Student: One target glutamine lies against two heavy-chain loops of this antibody Fv. The target is a Mut7-C RNAse domain-containing protein from an unclassified Hydrogenophaga, possibly just one domain of it.

Target: MNATPESTAPTEPSPLCEPCQGIQRNWRGAPGHPELQQGKHRKELRGEVQVTITGYFCDRCGAHWHYTNDKTNQRAGWSLAPK

Starting design: VH: QVQLQQPGAELVKPGASVKLSCKASGYSDVSPNINWVKQRPGQGLEWIGNIDLHFGTTHYNEKFKNKATLTVDTSSSTAYMQLSSLTSDDSAVYYCANITIFDAYWGQGTLVTVSA VL: DIVMTQAAPSVPVTPGESVSISCRSSKSLLAGSGRYRLYWFLQRPGQSPQLLIYRASNRFSGVPDRFSGSGSGTAFTLRISRVEAEDVGVYYCLQNSKGILTFGAGTKLELK

This is the structural model for those sequences.
Amino acid sequence: MNATPESTAPTEPSPLCEPCQGIQRNWRGAPGHPELQQGKHRKELRGEVQVTITGYFCDRCGAHWHYTNDKTNQRAGWSLAPK
Amino acid sequence: QVQLQQPGAELVKPGASVKLSCKASGYSDVSPNINWVKQRPGQGLEWIGNIDLHFGTTHYNEKFKNKATLTVDTSSSTAYMQLSSLTSDDSAVYYCANITIFDAYWGQGTLVTVSA
Amino acid sequence: DIVMTQAAPSVPVTPGESVSISCRSSKSLLAGSGRYRLYWFLQRPGQSPQLLIYRASNRFSGVPDRFSGSGSGTAFTLRISRVEAEDVGVYYCLQNSKGILTFGAGTKLELK
């Protein structure tokens, strides 16, 4: 029997704090939460559009977020940073 | 290269309202969180509240939630603070400031004088 | 609510001396990231505040190495070695938690 990955996975012990769980990912209009501390930003060229990617760190759980401000892509916005 | 620009002074009458501006430059598409801070003559710094320039999300010091209203105009990268029902106790310098993990930038402050 | 206390309202100093300025919080400032959400600012007469120390112990760019921050939990210290005349002003600690900022009352550094 092969259940879905979520139902068969070992306990994943790195849960996001409740405010981080509430962040709507990949939605440009979604805000963060009060315990995110803004870090450094960088610019990337995606096709002909320059986007800004800003790092944030959660003071509650330590999660590392990116916010991608891409005015041409409503599915940008919040994502967890690699690693 | 980040700058927060504030007008130097405002003279207003008791009972009126005033709307203070804080224009952010050098932030481009970054969403700074703009803090407002009050300082009466010879007194310390007192945090009023903040607003996210991109999202408009606000947090207020309870002491000021019936005195100050924070807004933004994202197209002009300008944060605003309206102070209502002014009294002599509102005479102070009002700073805007952006404070991140690694740095902090302050405007030069706006001196508000409430005089009959 | 977090209360920030700077017990000394002023500290007189002779140029060349070293001084310490204390700041205490009513709750631990240790974030889940393992970092402290504590800053130190200097406000010289007639000027806006300027950042000296972020995250309790990190000197901001351009700040002389005679300034150092230390502390943990609820007790924090700003040390100024070999005080110079330009160091005169009011020193504020600041905490940043849950979108709420709280300043200490300030400690004025005065030349004797």

Tutor: That is the target's Gln38, numbering sequentially along each chain, as we also do for the antibody. All structures and binding changes here are computed, not measured.

Student: Heavy-chain Pro32, in CDR-H1, only grazes that glutamine. Would Pro32Ala disrupt binding?

Tutor: No, it enhances predicted binding and enters the working design. Alanine brushes the target's Gln38 and Tyr56, and heavy-chain Ser31 gains backbone and side-chain hydrogen bonds to Tyr56. Removing proline's ring probably lets the loop settle.

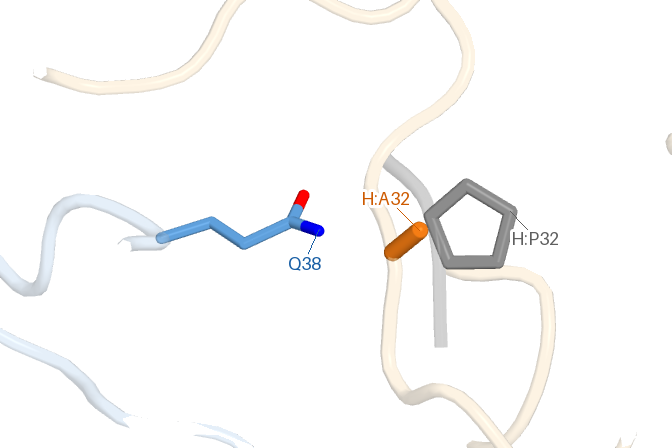
Heavy-chain Pro32Ala beside Gln38, with the old side chain gray, the new one orange and target residues blue. Each close-up shows one of several predicted models, with close polar atoms joined by dashes; the description keeps to bonds found in a majority of the models.

Student: Heavy-chain Phe55, in CDR-H2, rests against the target's Ala30, Pro31, Tyr67 and Trp78. Any benefit from Phe55Leu?

Tutor: None, it's a predicted liability. Leucine keeps Tyr67 and reaches Gly29 but loses the other three. A flat ring seems to cover this patch better.

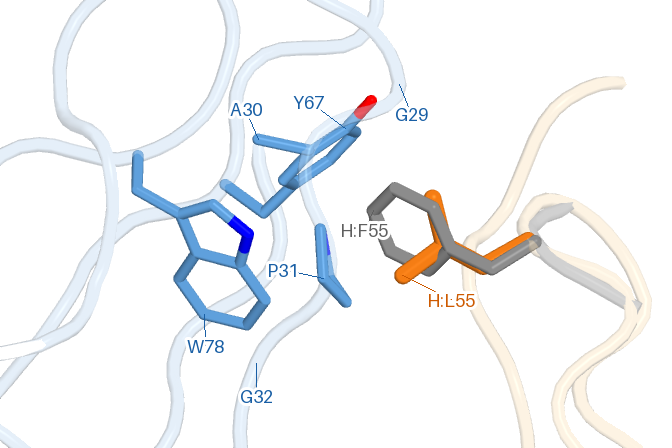
Heavy-chain Phe55Leu near target Ala30, Pro31, Tyr67 and Trp78, with the old binder laid onto the new pose.

Student: Heavy-chain Ile101, in CDR-H3, contacts the target's Gln37 and Phe57 and hydrogen-bonds to Gln38, backbone to backbone. Is binding impaired by Ile101Pro?

Tutor: Yes, severely in the prediction, and no reliable pose emerges. Proline lacks an amide hydrogen and restricts the backbone, which plausibly spoils the pairing with Gln38.

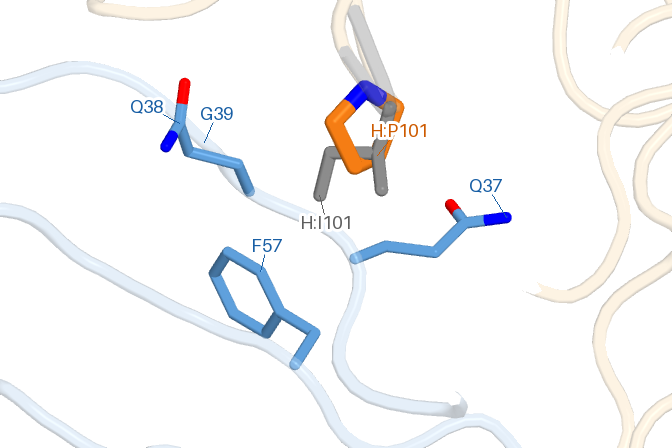
Heavy-chain Ile101Pro with target Gln37, Gln38 and Phe57.

Student: Heavy-chain Asp29 has a salt bridge to the target's Lys71 and a backbone hydrogen bond to Asn69. Would Asp29Tyr be an upgrade?

Tutor: No, a modelled downgrade. Tyrosine loses both and merely skims the target's Thr52 and Lys71. The lysine probably favors a negative partner.

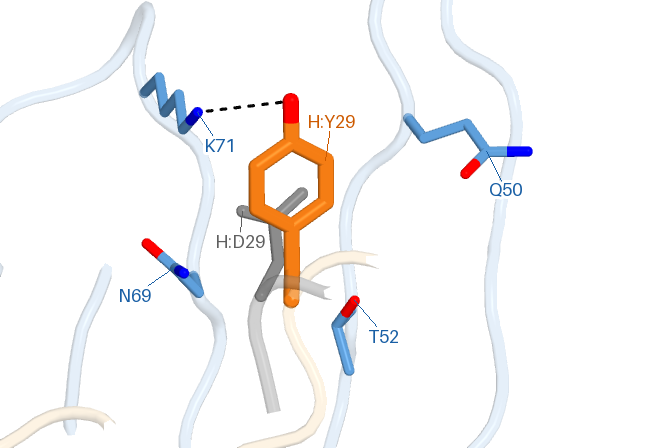
Heavy-chain Asp29Tyr with target Thr52, Asn69 and Lys71.

Student: Heavy-chain Thr57 has no consistent target contact. Does Thr57Tyr improve on the working design?

Tutor: No, predicted binding declines. Tyrosine reaches the target's Pro31, but heavy-chain Phe55 loses Pro31 and Ala30, so the new ring may displace a better one.

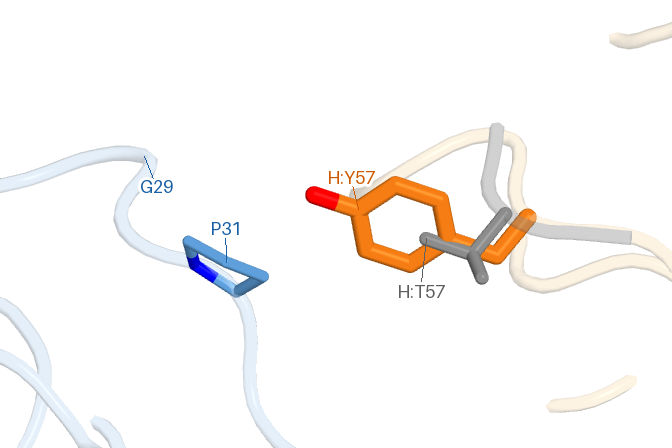
Heavy-chain Thr57Tyr with target Gly29 and Pro31.

Student: Heavy-chain Asn33 just brushes the target's Gln38. Would Asn33Arg disrupt binding?

Tutor: No, predicted binding is enhanced, and arginine carries forward. A backbone hydrogen bond to Gln38 appears, but that doesn't explain why this particular side chain helps.

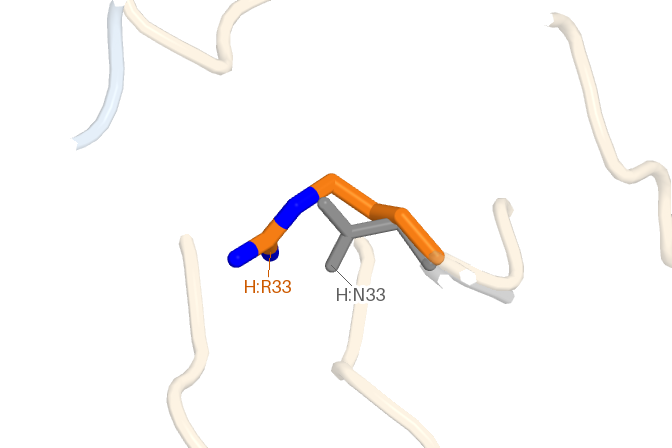
Heavy-chain Asn33Arg, with no target residue close enough to draw.

Student: Heavy-chain Val30 lies against the target's His41, and Phe55 still covers its patch. Any benefit from Val30Thr/Phe55Leu?

Tutor: None, the pair is a computed liability. Threonine keeps His41 and adds the target's Thr52, while leucine again gives up Ala30, Pro31 and Trp78. Leucine hurts on its own, so threonine's share is unclear.

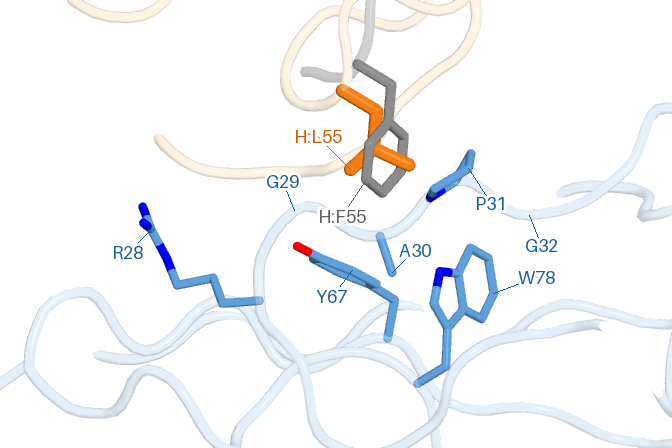
Heavy-chain Phe55Leu, from the paired replacement, near target Ala30, Pro31, Tyr67 and Trp78.

Student: Heavy-chain Ile101 now touches the target's Phe57 and pairs with Gln38. Is binding impaired by Ile101Val?

Tutor: No, it's preserved in the model, and isoleucine stays. Valine trades Phe57 for the target's Gln37 and keeps the backbone bond. Alongside the proline result, that suggests the bond matters more than side-chain length.

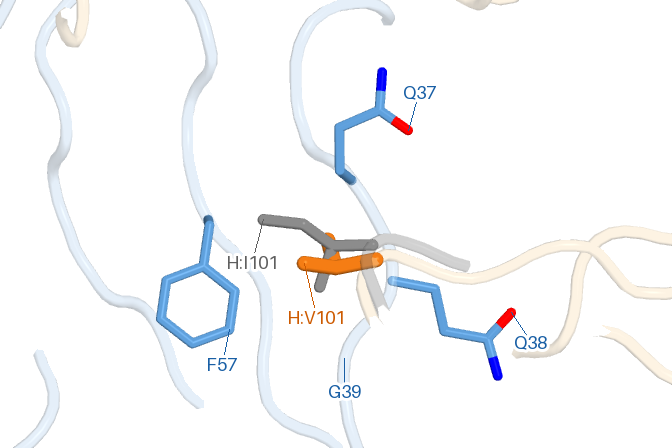
Heavy-chain Ile101Val with target Gln37, Gln38 and Phe57.

Student: Heavy-chain His59 lightly touches the target's Pro34. Would swapping in His59Leu be an upgrade?

Tutor: No, a predicted downgrade. Leucine makes no lasting target contact, though losing so faint a touch hardly explains the result.

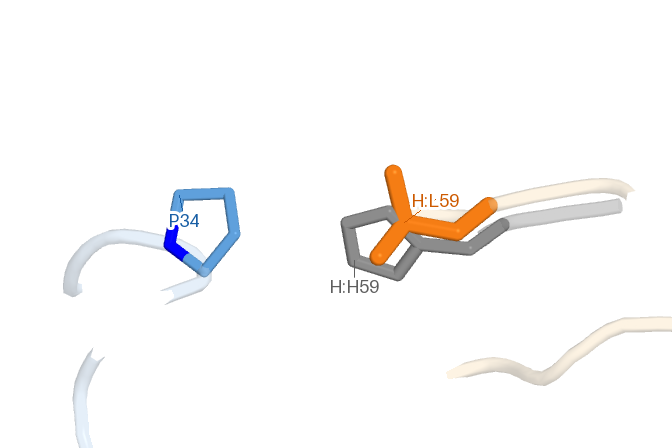
Heavy-chain His59Leu beside target Pro34.

Student: Heavy-chain Val30 meets the target's His41, and heavy-chain Asn98 hydrogen-bonds to Gln38. Does the Val30His/Asn98Ser candidate bind better?

Tutor: No, computed binding declines. Histidine contacts the target's His41 and Thr52, but serine loses Gln38, perhaps being too short. CDR-H1 also drops backbone bonds to the target's Lys43 and Tyr56. Either replacement could be responsible.

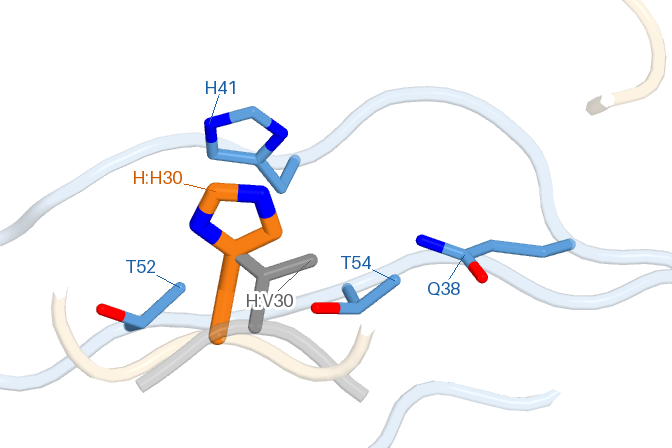
Heavy-chain Val30His with target Gln38, His41, Thr52 and Thr54.

Student: Heavy-chain Ala32 makes only glancing contact with the target's Gln38. Would Ala32Ser disrupt binding?

Tutor: Yes, the model has it weakening. Serine hydrogen-bonds to Gln38, but heavy-chain Arg33 loses its backbone bond there. The hydroxyl may just exchange one bond for another while being costlier to bury.

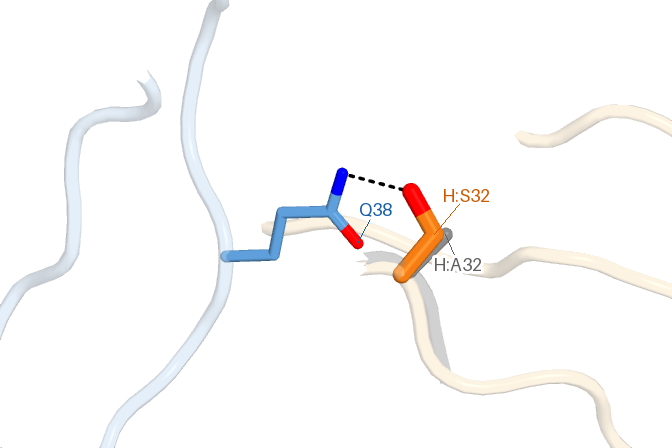
Heavy-chain Ala32Ser beside target Gln38.

Student: Heavy-chain His54 touches and hydrogen-bonds to the target's Tyr67, while heavy-chain Phe102 lies on Gly39, Lys40 and Phe57. Any benefit from His54Asn/Phe102Glu?

Tutor: Yes, a predicted benefit, and both join the working design. Asparagine bonds to the target's Tyr67 and Asn69, and glutamate forms a salt bridge with Lys40, although heavy-chain Arg33 loses its Gln38 bond. Both polar matches plausibly help, but their effects can't be separated.

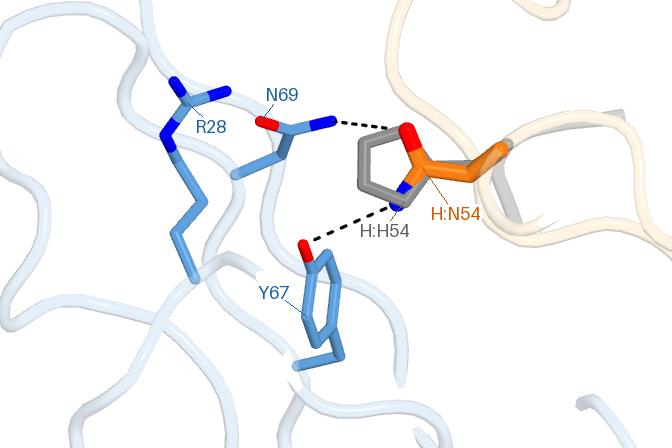
Heavy-chain His54Asn with target Arg28, Tyr67 and Asn69.

Student: With that new neighbor, heavy-chain Phe55 covers the target's Ala30, Pro31 and Tyr67. Is binding impaired by Phe55Leu here?

Tutor: Yes, the prediction shows it impaired. Leucine loses all three and sits against the target's Gly29 alone, again suggesting the ring's breadth matters.

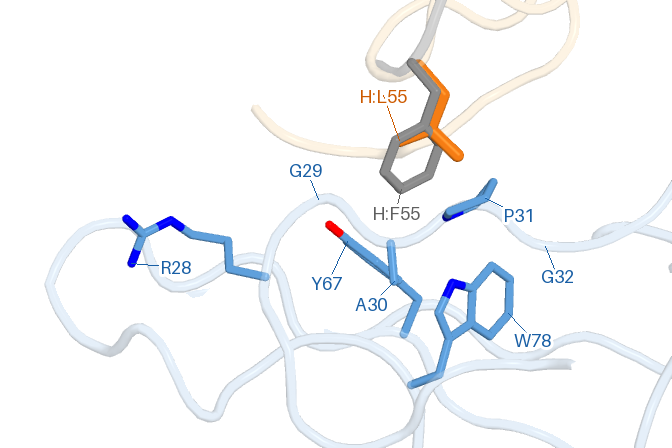
Heavy-chain Phe55Leu near target Gly29, Ala30, Pro31 and Tyr67.

Student: Light-chain Ser97, in CDR-L3, has no regular target contact. Would Ser97Thr be an upgrade?

Tutor: No, more of a wash in the model, so serine stays. Light-chain Arg35 picks up the target's Phe57, but threonine itself stays off the target, which probably explains the tolerance.

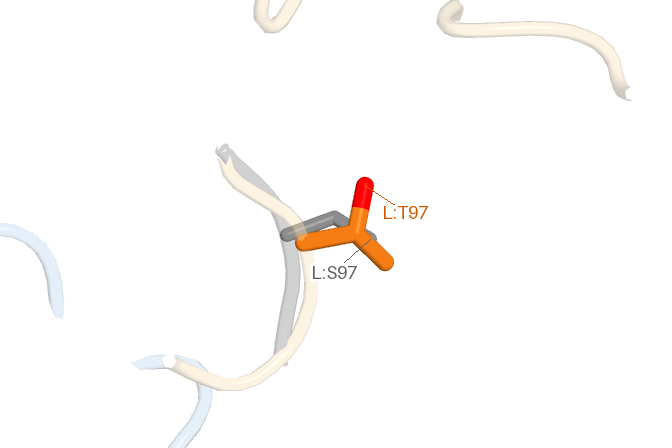
Light-chain Ser97Thr, with no target residue close enough to draw.

Student: Heavy-chain Ser31 bonds twice to the target's Tyr56, and heavy-chain Glu102 pairs with Lys40. Does Ser31Ile/Glu102Phe improve binding?

Tutor: No, predicted binding falls sharply. Isoleucine loses both bonds and only brushes the target's Gln38, while phenylalanine lies on Gly39 and Lys40 without a salt bridge. Heavy-chain Ser28 and Asn54 lose hydrogen bonds too. Earlier working designs tolerate Phe102, so I suspect isoleucine, but no candidate isolates it.

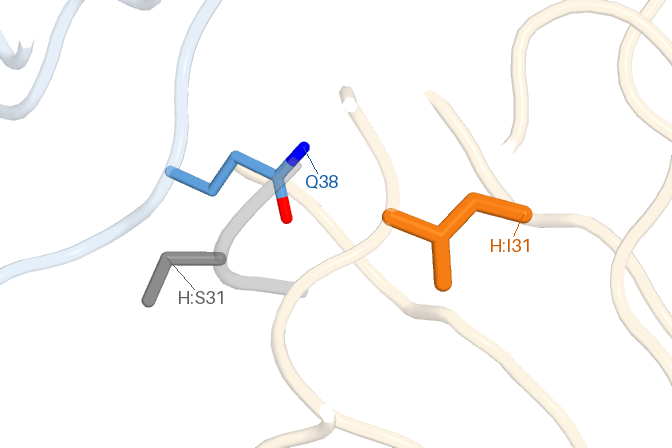
Heavy-chain Ser31Ile beside target Gln38, with the old binder laid onto the new pose.

Student: Heavy-chain Val30 still meets the target's His41, and heavy-chain Phe55 its Ala30, Pro31 and Tyr67. Would Val30Thr/Phe55Leu disrupt binding in this working design?

Tutor: Yes, modelled binding suffers. Threonine adds the target's Thr52, and leucine touches Gly29 and Tyr67 but loses Ala30 and Pro31. The missing ring is again the likely cause.

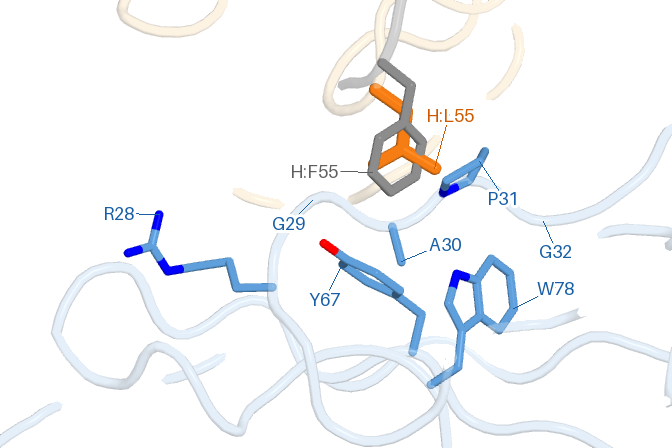
Heavy-chain Phe55Leu, paired with Val30Thr, near target Gly29, Ala30, Pro31 and Tyr67.

Student: Which design comes out best overall?

Tutor: The one with heavy-chain Pro32Ala/Asn33Arg/His54Asn/Phe102Glu. It is predicted to bind far better than the start, with a confidently modelled interface.

Final design: VH: QVQLQQPGAELVKPGASVKLSCKASGYSDVSARINWVKQRPGQGLEWIGNIDLNFGTTHYNEKFKNKATLTVDTSSSTAYMQLSSLTSDDSAVYYCANITIEDAYWGQGTLVTVSA VL: DIVMTQAAPSVPVTPGESVSISCRSSKSLLAGSGRYRLYWFLQRPGQSPQLLIYRASNRFSGVPDRFSGSGSGTAFTLRISRVEAEDVGVYYCLQNSKGILTFGAGTKLELK

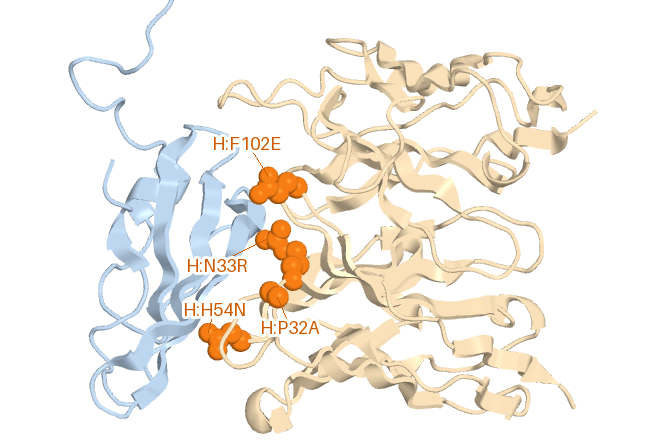
The final complex, with the target pale blue, the binder pale orange and side chains that differ from the start as orange spheres.

Student: So what does this target want from a binder?

Tutor: The predictions favor a heavy chain that engages the target's Gln38 through Asn98, Thr100 and the backbone of position 101, where isoleucine or valine serves. They favor an aromatic ring at heavy-chain 55 over the target's Ala30, Pro31 and Tyr67, and alanine at 32 beside a Ser31 that bonds to the target's Tyr56. Heavy-chain Asp29 answers the target's Lys71. Heavy-chain Asn54 and Glu102, favored as a pair, address Tyr67, Asn69 and Lys40, while Arg33 helps for unclear reasons.

The light chain contacts the target's Asp59 through CDR-L1 and its Pro34, Glu35 and Gln37 through CDR-L3, though those contacts go untested. In the heavy chain, the predictions argue against proline at 101, proline or serine at 32, leucine at 55 or 59, tyrosine at 29 or 57, and probably isoleucine at 31. An added contact is often a poor bargain when it costs an existing one.